The target is flagellin from Alphaproteobacteria, possibly a single domain of it: MLLHRDPSEAYRRVDFDARVRGADSRQLVDLCLEQLAGSLGRAIYADSHRDNGAKSAALTRSVAALTALELGVDRSNPTGPALLQLYQSARASILDSVLRFDAPRLEQIRQDFIEIRQALLSGSSN

The starting binder is a nanobody, numbered sequentially rather than by an antibody scheme: QVQLVETGGGLVQPGGSLRLSCTASGFSSRLLAVTWYRQAPGKQRELVAVITMSGGLANYTDSVRGRFTISRDNTKNMVYLQMNSLKPEDTAVYYCNVLNTESWGQGTQVTVSS

Predicted starting complex, target first:
Amino acid sequence: MLLHRDPSEAYRRVDFDARVRGADSRQLVDLCLEQLAGSLGRAIYADSHRDNGAKSAALTRSVAALTALELGVDRSNPTGPALLQLYQSARASILDSVLRFDAPRLEQIRQDFIEIRQALLSGSSN
Amino acid sequence: QVQLVETGGGLVQPGGSLRLSCTASGFSSRLLAVTWYRQAPGKQRELVAVITMSGGLANYTDSVRGRFTISRDNTKNMVYLQMNSLKPEDTAVYYCNVLNTESWGQGTQVTVSS
């Protein structure tokens, strides 16, 4: 890491921070859903390669993404409470996998959030 | 838009059971997350249960947890709400809806009374 003093890497880090600060609530939800699906995929991959460190880090990132999603729920419409219930259910399942990893179940959850993300991006706006 | 039709309501005594069905028609490949809501007279519509497309995630409002079970059969584009140990407080019109849509069906009346 310290040997890679690449100016474009510093620029990318600053650019990412600016995009997060500039994103509206729908863009933030989209970013968090992408992170959730990606980190679940990384956890499943790490488990299949018996990489417990990467698996633990990925599961931690999944929970962090869910925490951000839960905090950002818009409760002023019916979609918000439904999403909150799904996020809470997903959190419970991910925490169970910390104790007893269940790759098929996490893959199922990962696919569900990919579909939810697509529905929120392409469907009705609320 | 998916068209959703609720069936299975009726009159039942306290402690009884009912199974509601939510039938999807039209664009069946778009049946994503399905939510059951209910609305009692003079009250606002409230969430009852939600289930994802795969059935991998399901959750319930606290007042029905342990008594109601939501499930789905994607080969038939159907979602079910099994309601056990019914109480008078469960009396309402029940609606199913697809996540992130504004269209509502007619609903199905559930009445729990002795």

All structures and binding outcomes here are computed predictions, not measurements.

Would N59M+L99F be worth keeping in the starting binder, which serves as the reference until a mutant beats it?

Result: No, predicted binding falls sharply. The binder's Asn59, in CDR2, hydrogen-bonds to both the side chain and the backbone of the target's Gln85. Methionine still touches that residue and Ser89 but makes neither bond. In CDR3, Phe99 keeps leucine's contacts with the target's Thr79, Leu83 and Ile116 and adds Leu120. Backbone hydrogen bonds from binder residues 54, 58 and 100 also disappear, and the damage cannot be assigned to one change.

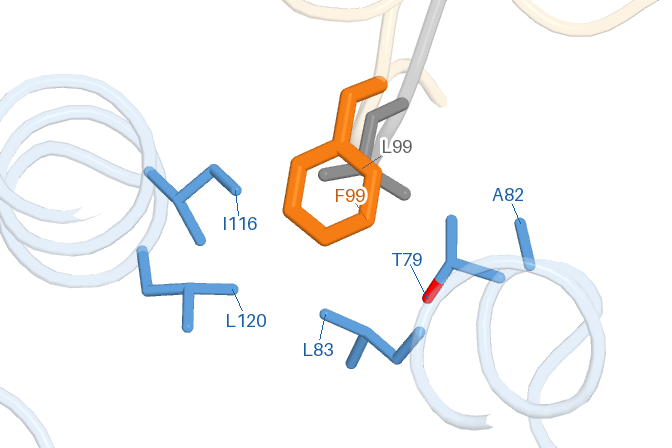
L99F near the target's Thr79, Leu83, Ile116 and Leu120, with the old side chain gray, the new one orange and target residues blue. These views use one predicted model apiece and draw its polar contacts as dashes; the discussion ignores those that don't recur across predictions.

How does A58P change affinity for the target?

Result: It probably lowers it greatly. Ala58 in CDR2 uses its backbone to hydrogen-bond with the target's Ser89, whereas proline only grazes that residue. Proline has no amide hydrogen and restricts the backbone, which may explain why the neighbouring binder residues Ser54 and Asn59 lose contacts too.

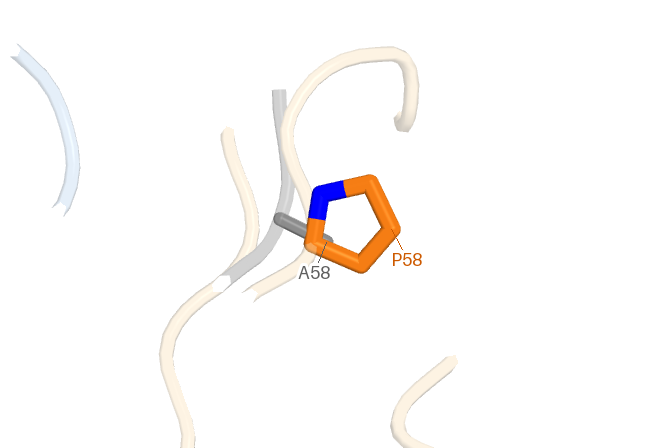
A58P, with no target residue close enough to be drawn.

What would you expect from T101A?

Result: Expect roughly unchanged binding. Neither threonine nor alanine at this CDR3 position makes a lasting contact with the target, so the lost hydroxyl and methyl groups apparently matter little. The reference keeps Thr101.

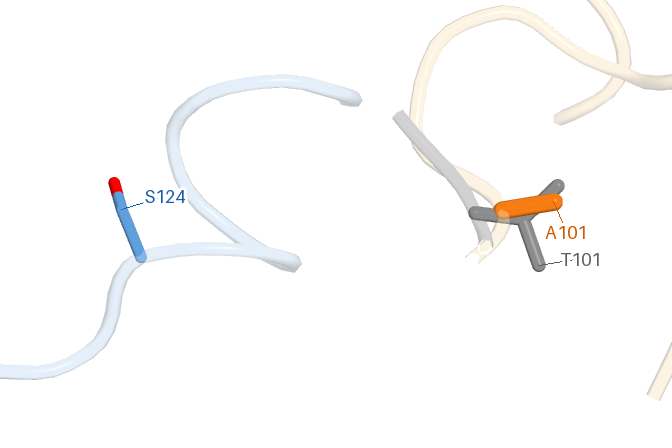
T101A near the target's Ser124.

Does L57F improve the fit to the target?

Result: No, modelled binding is much worse. Leu57 in CDR2 nestles against the target's Ser89, Ala90, Ile109 and Phe113. Phenylalanine reaches Arg105 but loses Phe113, while the binder's Ser54 and Ala58 lose their backbone bonds to the target's Gln108 and Ser89. The site seems to suit a branched aliphatic side chain better than a broad, rigid ring.

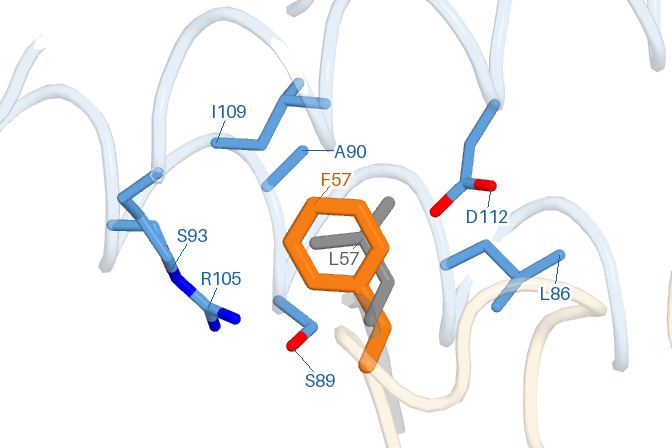
L57F among the target's Ser89, Ala90, Arg105 and Ile109.

What verdict would you give G56M+L57Y?

Result: Strongly unfavourable for predicted binding. No reliable bound arrangement emerges, so the new contacts are unknown. In the reference, Gly56 in CDR2 makes a backbone hydrogen bond to the target's Arg105, and Leu57 sits next to it on a largely nonpolar patch. Enlarging both may crowd the loop, and the tyrosine echoes the poor showing of phenylalanine.

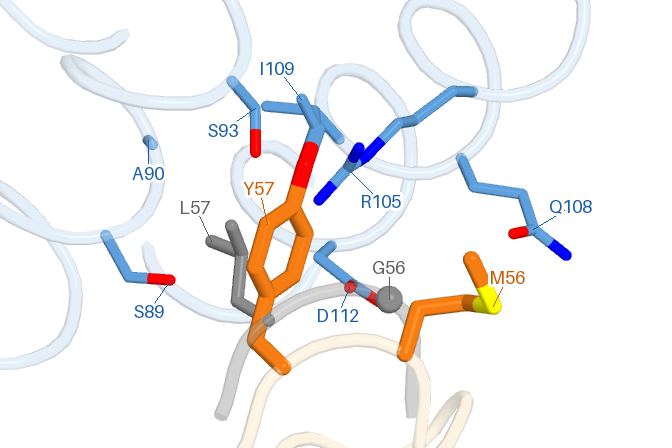
G56M+L57Y near the target's Ser89, Ala90, Arg105, Gln108 and Ile109.

If L32F+V50S were adopted, would it be worth keeping?

Result: No, computed binding declines steeply. Phe32 in CDR1 touches the target's Glu115 and Ala119, just as leucine does. Ser50 in CDR2 trades valine's hydrophobic contact with the target's Leu86 for a hydrogen bond to Gln85. The binder's Asn59 gains a bond, but Thr52 also leaves the target's Leu86, and Tyr37 and Ser54 each lose a bond. Uncovering that leucine is a plausible cost, though neither change is tried alone.

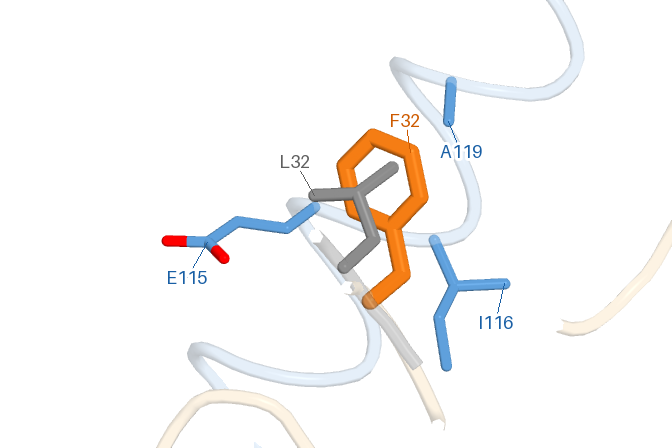
L32F beside the target's Glu115, Ile116 and Ala119.

How does T52E+L57Y affect affinity?

Result: It probably weakens it severely. This mutant has no dependable docked structure. The reference's Thr52, in CDR2, lies against the target's Leu86 and hydrogen-bonds to Asp112. Glutamate would bring a negative charge close to that aspartate, but the ring at binder position 57 could account for the loss by itself.

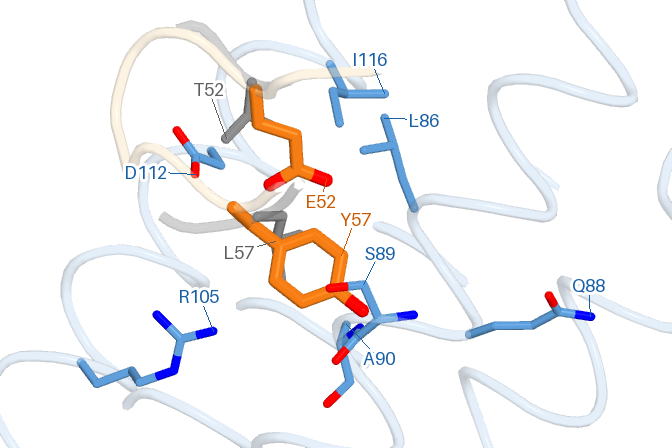
T52E+L57Y laid onto the reference's pose, near the target's Leu86, Ser89, Arg105 and Asp112.

What would you expect if G56P+L57Y were applied to the binder?

Result: Expect far weaker binding, with no trustworthy placement on the target. Glycine allows backbone angles that proline cannot adopt, so the loop may no longer present its backbone to the target's Arg105. Because Leu57 is again replaced by tyrosine, the effect of proline itself remains unknown.

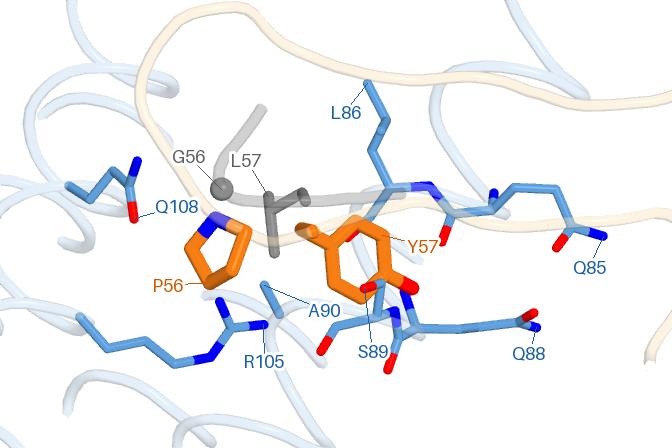
G56P+L57Y laid onto the reference's pose, near the target's Ser89, Ala90, Arg105 and Gln108.

Does S54Q+L57W make the interface more complementary?

Result: No, predicted binding worsens greatly. The binder's position on the target becomes uncertain. In the reference, Ser54 in CDR2 bonds to the target's Asp112 through its hydroxyl, and to both Gln108 and Asp112 through its backbone. Glutamine may be too long for this close approach, and tryptophan is bulkier than any ring already tried in place of Leu57. Either could be responsible.

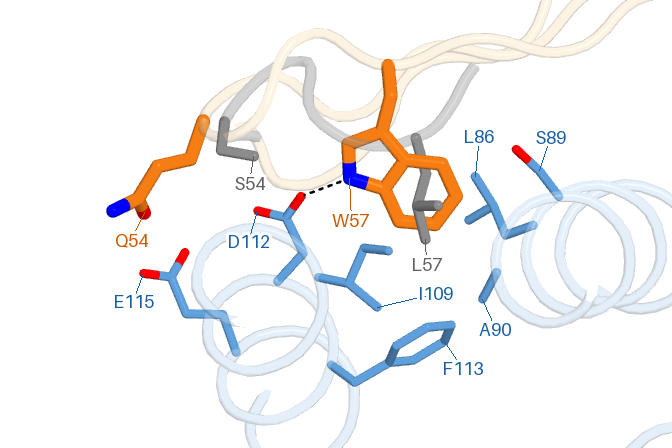
S54Q+L57W near the target's Leu86, Ile109, Asp112 and Phe113.

What is the verdict on V50M+L57E?

Result: Very unfavourable in the model, which yields no convincing complex. The binder's Val50 and Leu57 normally cover hydrophobic target residues, the former Leu86 and the latter Ile109 and Phe113. Methionine is nonpolar but longer than valine, while glutamate puts a charge where leucine was. Burying that charge is probably costly, although the two effects cannot be separated.

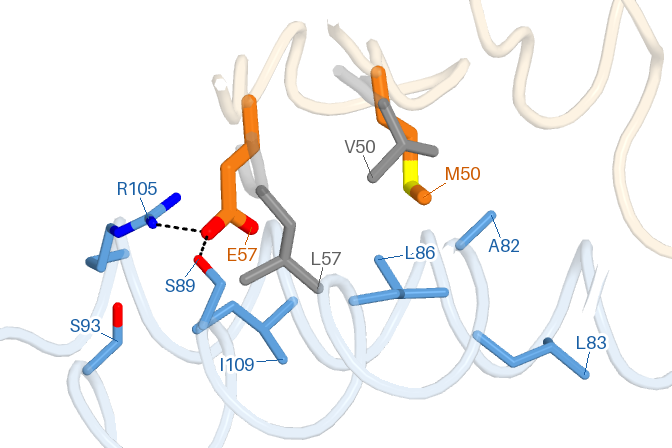
V50M+L57E near the target's Ala82, Leu86, Ser89, Arg105 and Ile109.

Would V50W+G56S be worth adopting?

Result: No, predicted binding declines. The binder's Trp50 keeps contact with the target's Leu86, spreads onto Gln85 and Ser89, and hydrogen-bonds to Gln85. Ser56 keeps the backbone bond to the target's Arg105, touches Gln108 and adds a bond to Asp112. Against these gains, the binder's Tyr37 loses its bond to the target's Pro78, Leu47 leaves Gln85, and Thr52 leaves Leu86. The large indole may be displacing its neighbours, but this pair cannot establish that.

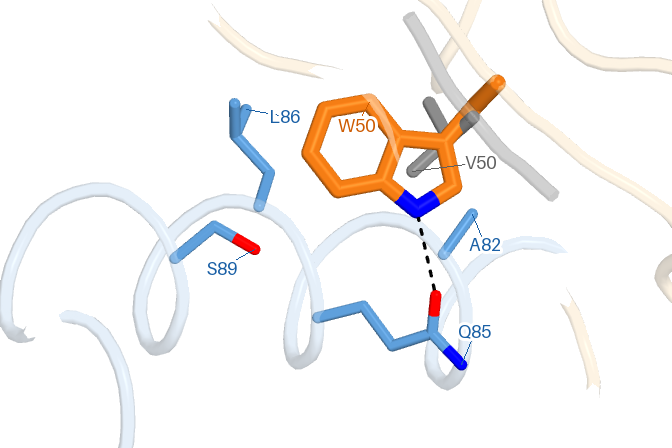
V50W against the target's Ala82, Gln85, Leu86 and Ser89.

What does G56R+N59I do to affinity?

Result: It probably reduces it drastically. No well-defined binding mode remains to inspect. Isoleucine cannot reproduce the side-chain hydrogen bonds from the binder's Asn59 to the target's Gln85. Arginine at binder position 56 would also add bulk and positive charge near the target's Arg105. Both are plausible liabilities.

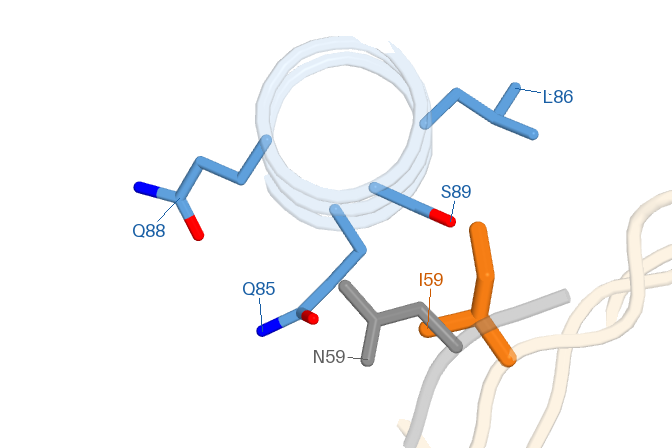
N59I near the target's Gln85, Leu86, Gln88 and Ser89.

What would you expect from N59Q?

Result: Expect much weaker binding. Glutamine has the same amide group as asparagine, one carbon farther out. It still touches the target's Gln85 and Ser89 but loses both hydrogen bonds to Gln85. The binder's Ser54 and Ala58 each lose a backbone bond, as they do in the mutant carrying Met59, and a new bond from Asn100 to the target's Leu120 backbone does not compensate. The site appears to need an amide at just the reach of asparagine.

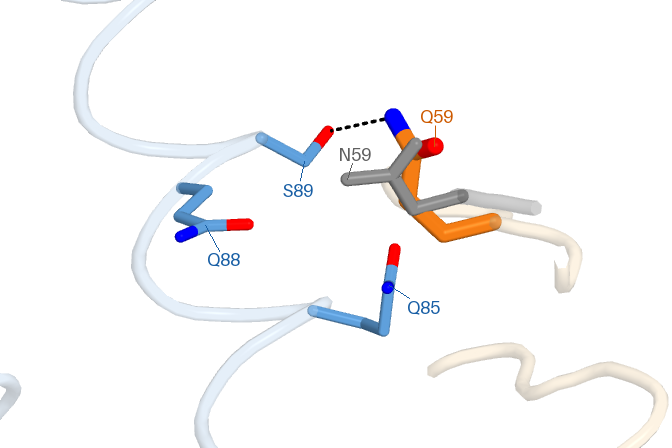
N59Q beside the target's Gln85, Gln88 and Ser89.

Does S54T improve complementarity with the target?

Result: Yes, predicted binding improves, and this mutant becomes the reference. Thr54 keeps serine's hydroxyl bond to the target's Asp112 and its backbone bonds to Gln108 and Asp112. It also rests against Asp112, presumably because the added methyl group fills space without disturbing those bonds. The binder's Leu32 loses contact with the target's Ala119, but the balance is still favourable.

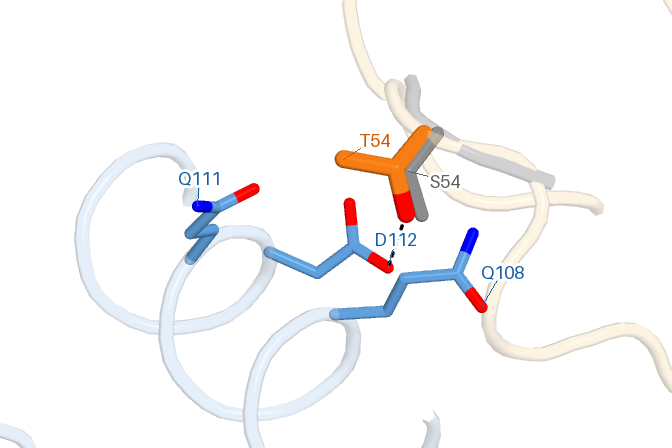
S54T beside the target's Gln108, Gln111 and Asp112.

What verdict would you give L32K+G56S?

Result: Favourable; modelled binding goes up, and both changes join S54T in the reference. The binder's Leu32 only brushes the target's Glu115, whereas lysine lies against it. Their opposite charges may help, though no salt bridge is seen. Ser56 keeps glycine's backbone bond to the target's Arg105, engages Asp112 through its hydroxyl instead of its backbone, and adds contact with Gln108 and Ile109.

Elsewhere, the binder's Asn100 gains a bond to the target's Ser125, while Thr54 loses its bond to Gln108 and Leu47 leaves Gln85. The credit belongs to the pair, since G56S also appears in a weaker mutant alongside V50W.

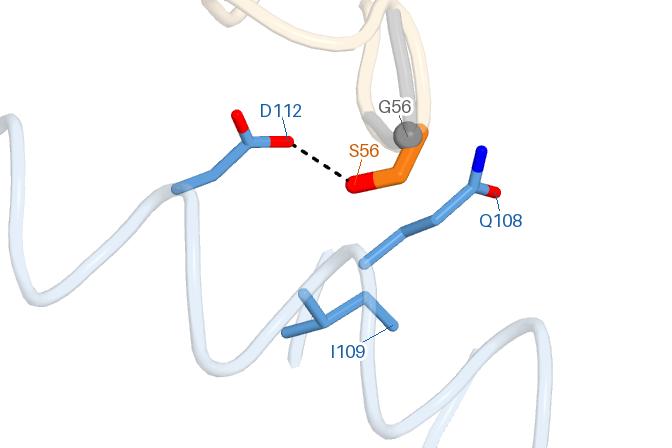
G56S beside the target's Gln108, Ile109 and Asp112.

If L57E+N100D were adopted, would it be worth keeping?

Result: No, computed binding drops. The binder's Glu57 forms a salt bridge with the target's Arg105 and hydrogen bonds to Ser89 and Ser93, but gives up Phe113. In CDR3, Asn100 bonds to the target's Thr79, Ser125 and Ala119 backbone and touches Leu120, whereas aspartate holds no lasting contact. A carboxylate cannot donate hydrogen bonds as an amide does, which may explain that detachment. The new polar contacts apparently fail to offset the combined losses.

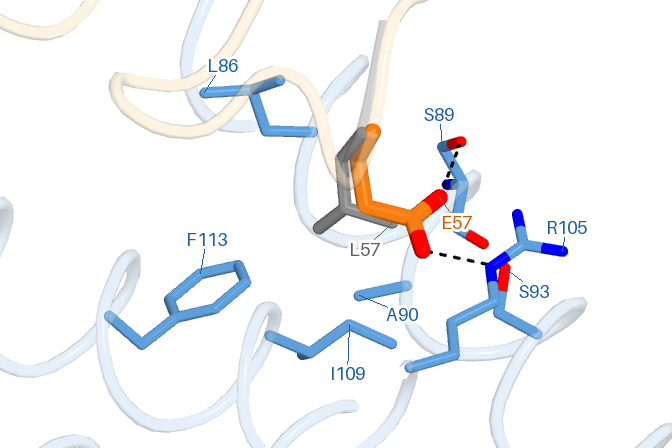
L57E among the target's Ser89, Ser93, Arg105, Ile109 and Phe113.

How does T52S+S56A change affinity?

Result: It probably leaves it about the same, and the reference stays. The binder's Ser52 keeps the hydrogen bond to the target's Asp112 but no longer reaches Leu86. Ala56 retains the backbone bond to the target's Arg105 and contact with Gln108, while losing Ile109 and the hydroxyl bond to Asp112. A few contacts elsewhere also lapse, so the contacts alone do not explain the level outcome. They suggest that the hydroxyl at binder position 56 is dispensable in this pairing.

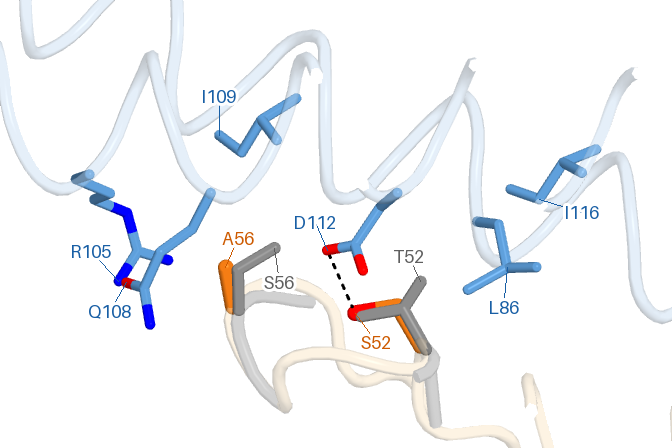
T52S+S56A near the target's Leu86, Arg105, Gln108, Ile109 and Asp112.

What would you expect if T52V were applied to the reference?

Result: Expect weaker binding. Valine has nearly the shape of threonine, with a methyl group in place of the hydroxyl. It keeps contact with the target's Leu86 and Asp112 and adds Glu115 and Ile116, but cannot hydrogen-bond to Asp112. The binder's Met53 and Thr54 lose their backbone bonds to that aspartate as well. Gains elsewhere, including a salt bridge from the binder's Arg30 to the target's Glu115, fall short. Since serine is tolerated in the previous mutant, the hydroxyl at position 52 probably helps organise the loop around the aspartate.

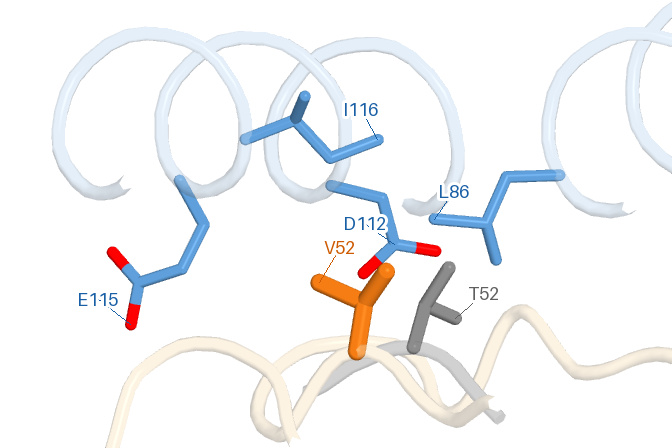
T52V beside the target's Leu86, Asp112, Glu115 and Ile116.

The best design overall carries L32K+S54T+G56S, has a confidently modelled interface and is predicted to bind far better than the starting nanobody: QVQLVETGGGLVQPGGSLRLSCTASGFSSRLKAVTWYRQAPGKQRELVAVITMTGSLANYTDSVRGRFTISRDNTKNMVYLQMNSLKPEDTAVYYCNVLNTESWGQGTQVTVSS

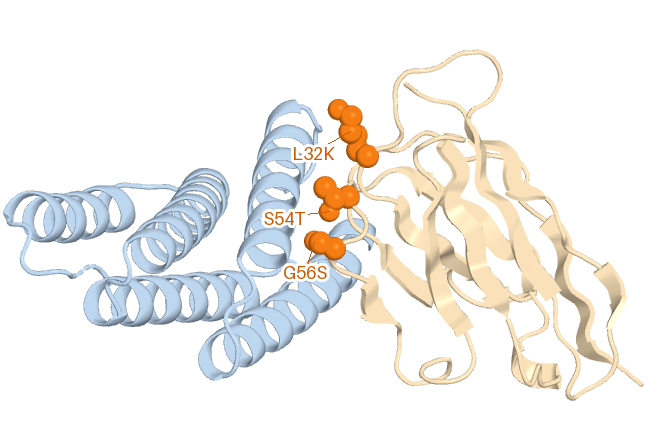
The whole final complex, with the target pale blue, the binder pale orange and the side chains that differ from the start as orange spheres.

What does this target want from a binder? The predictions favour a compact CDR2 that surrounds the target's Asp112 with hydrogen bonds. That means a small hydroxyl-bearing side chain at binder position 52, threonine at 54 and a small residue such as serine at 56. The same loop does best with Leu57 against the target's Ile109 and Phe113, Ala58 with its backbone free to bond to Ser89, and Asn59 paired with Gln85.

Around that loop, the favoured design keeps Val50 over the target's Leu86, and the framework residues Tyr37 and Leu47 against Pro78, Pro81 and Ala82. In CDR3, it retains Leu99 against the target's Thr79 and Ile116, and the neutral amide of Asn100 near Thr79, Ala119 and Ser125. Lysine at binder position 32 suits the target's Glu115, at least in combination with Ser56, while position 101 appears to matter little.

The predictions argue against an aromatic ring at binder position 57, proline at 58, lengthening Asn59 and removing the hydroxyl at 52. On the weaker evidence of paired changes, they also disfavour acidic residues at 52, 57 and 100, large side chains or proline at 56, and replacing Val50. Extra contacts do not pay off in these mutants when they come at the expense of the hydrogen bonds that hold CDR2 to the target.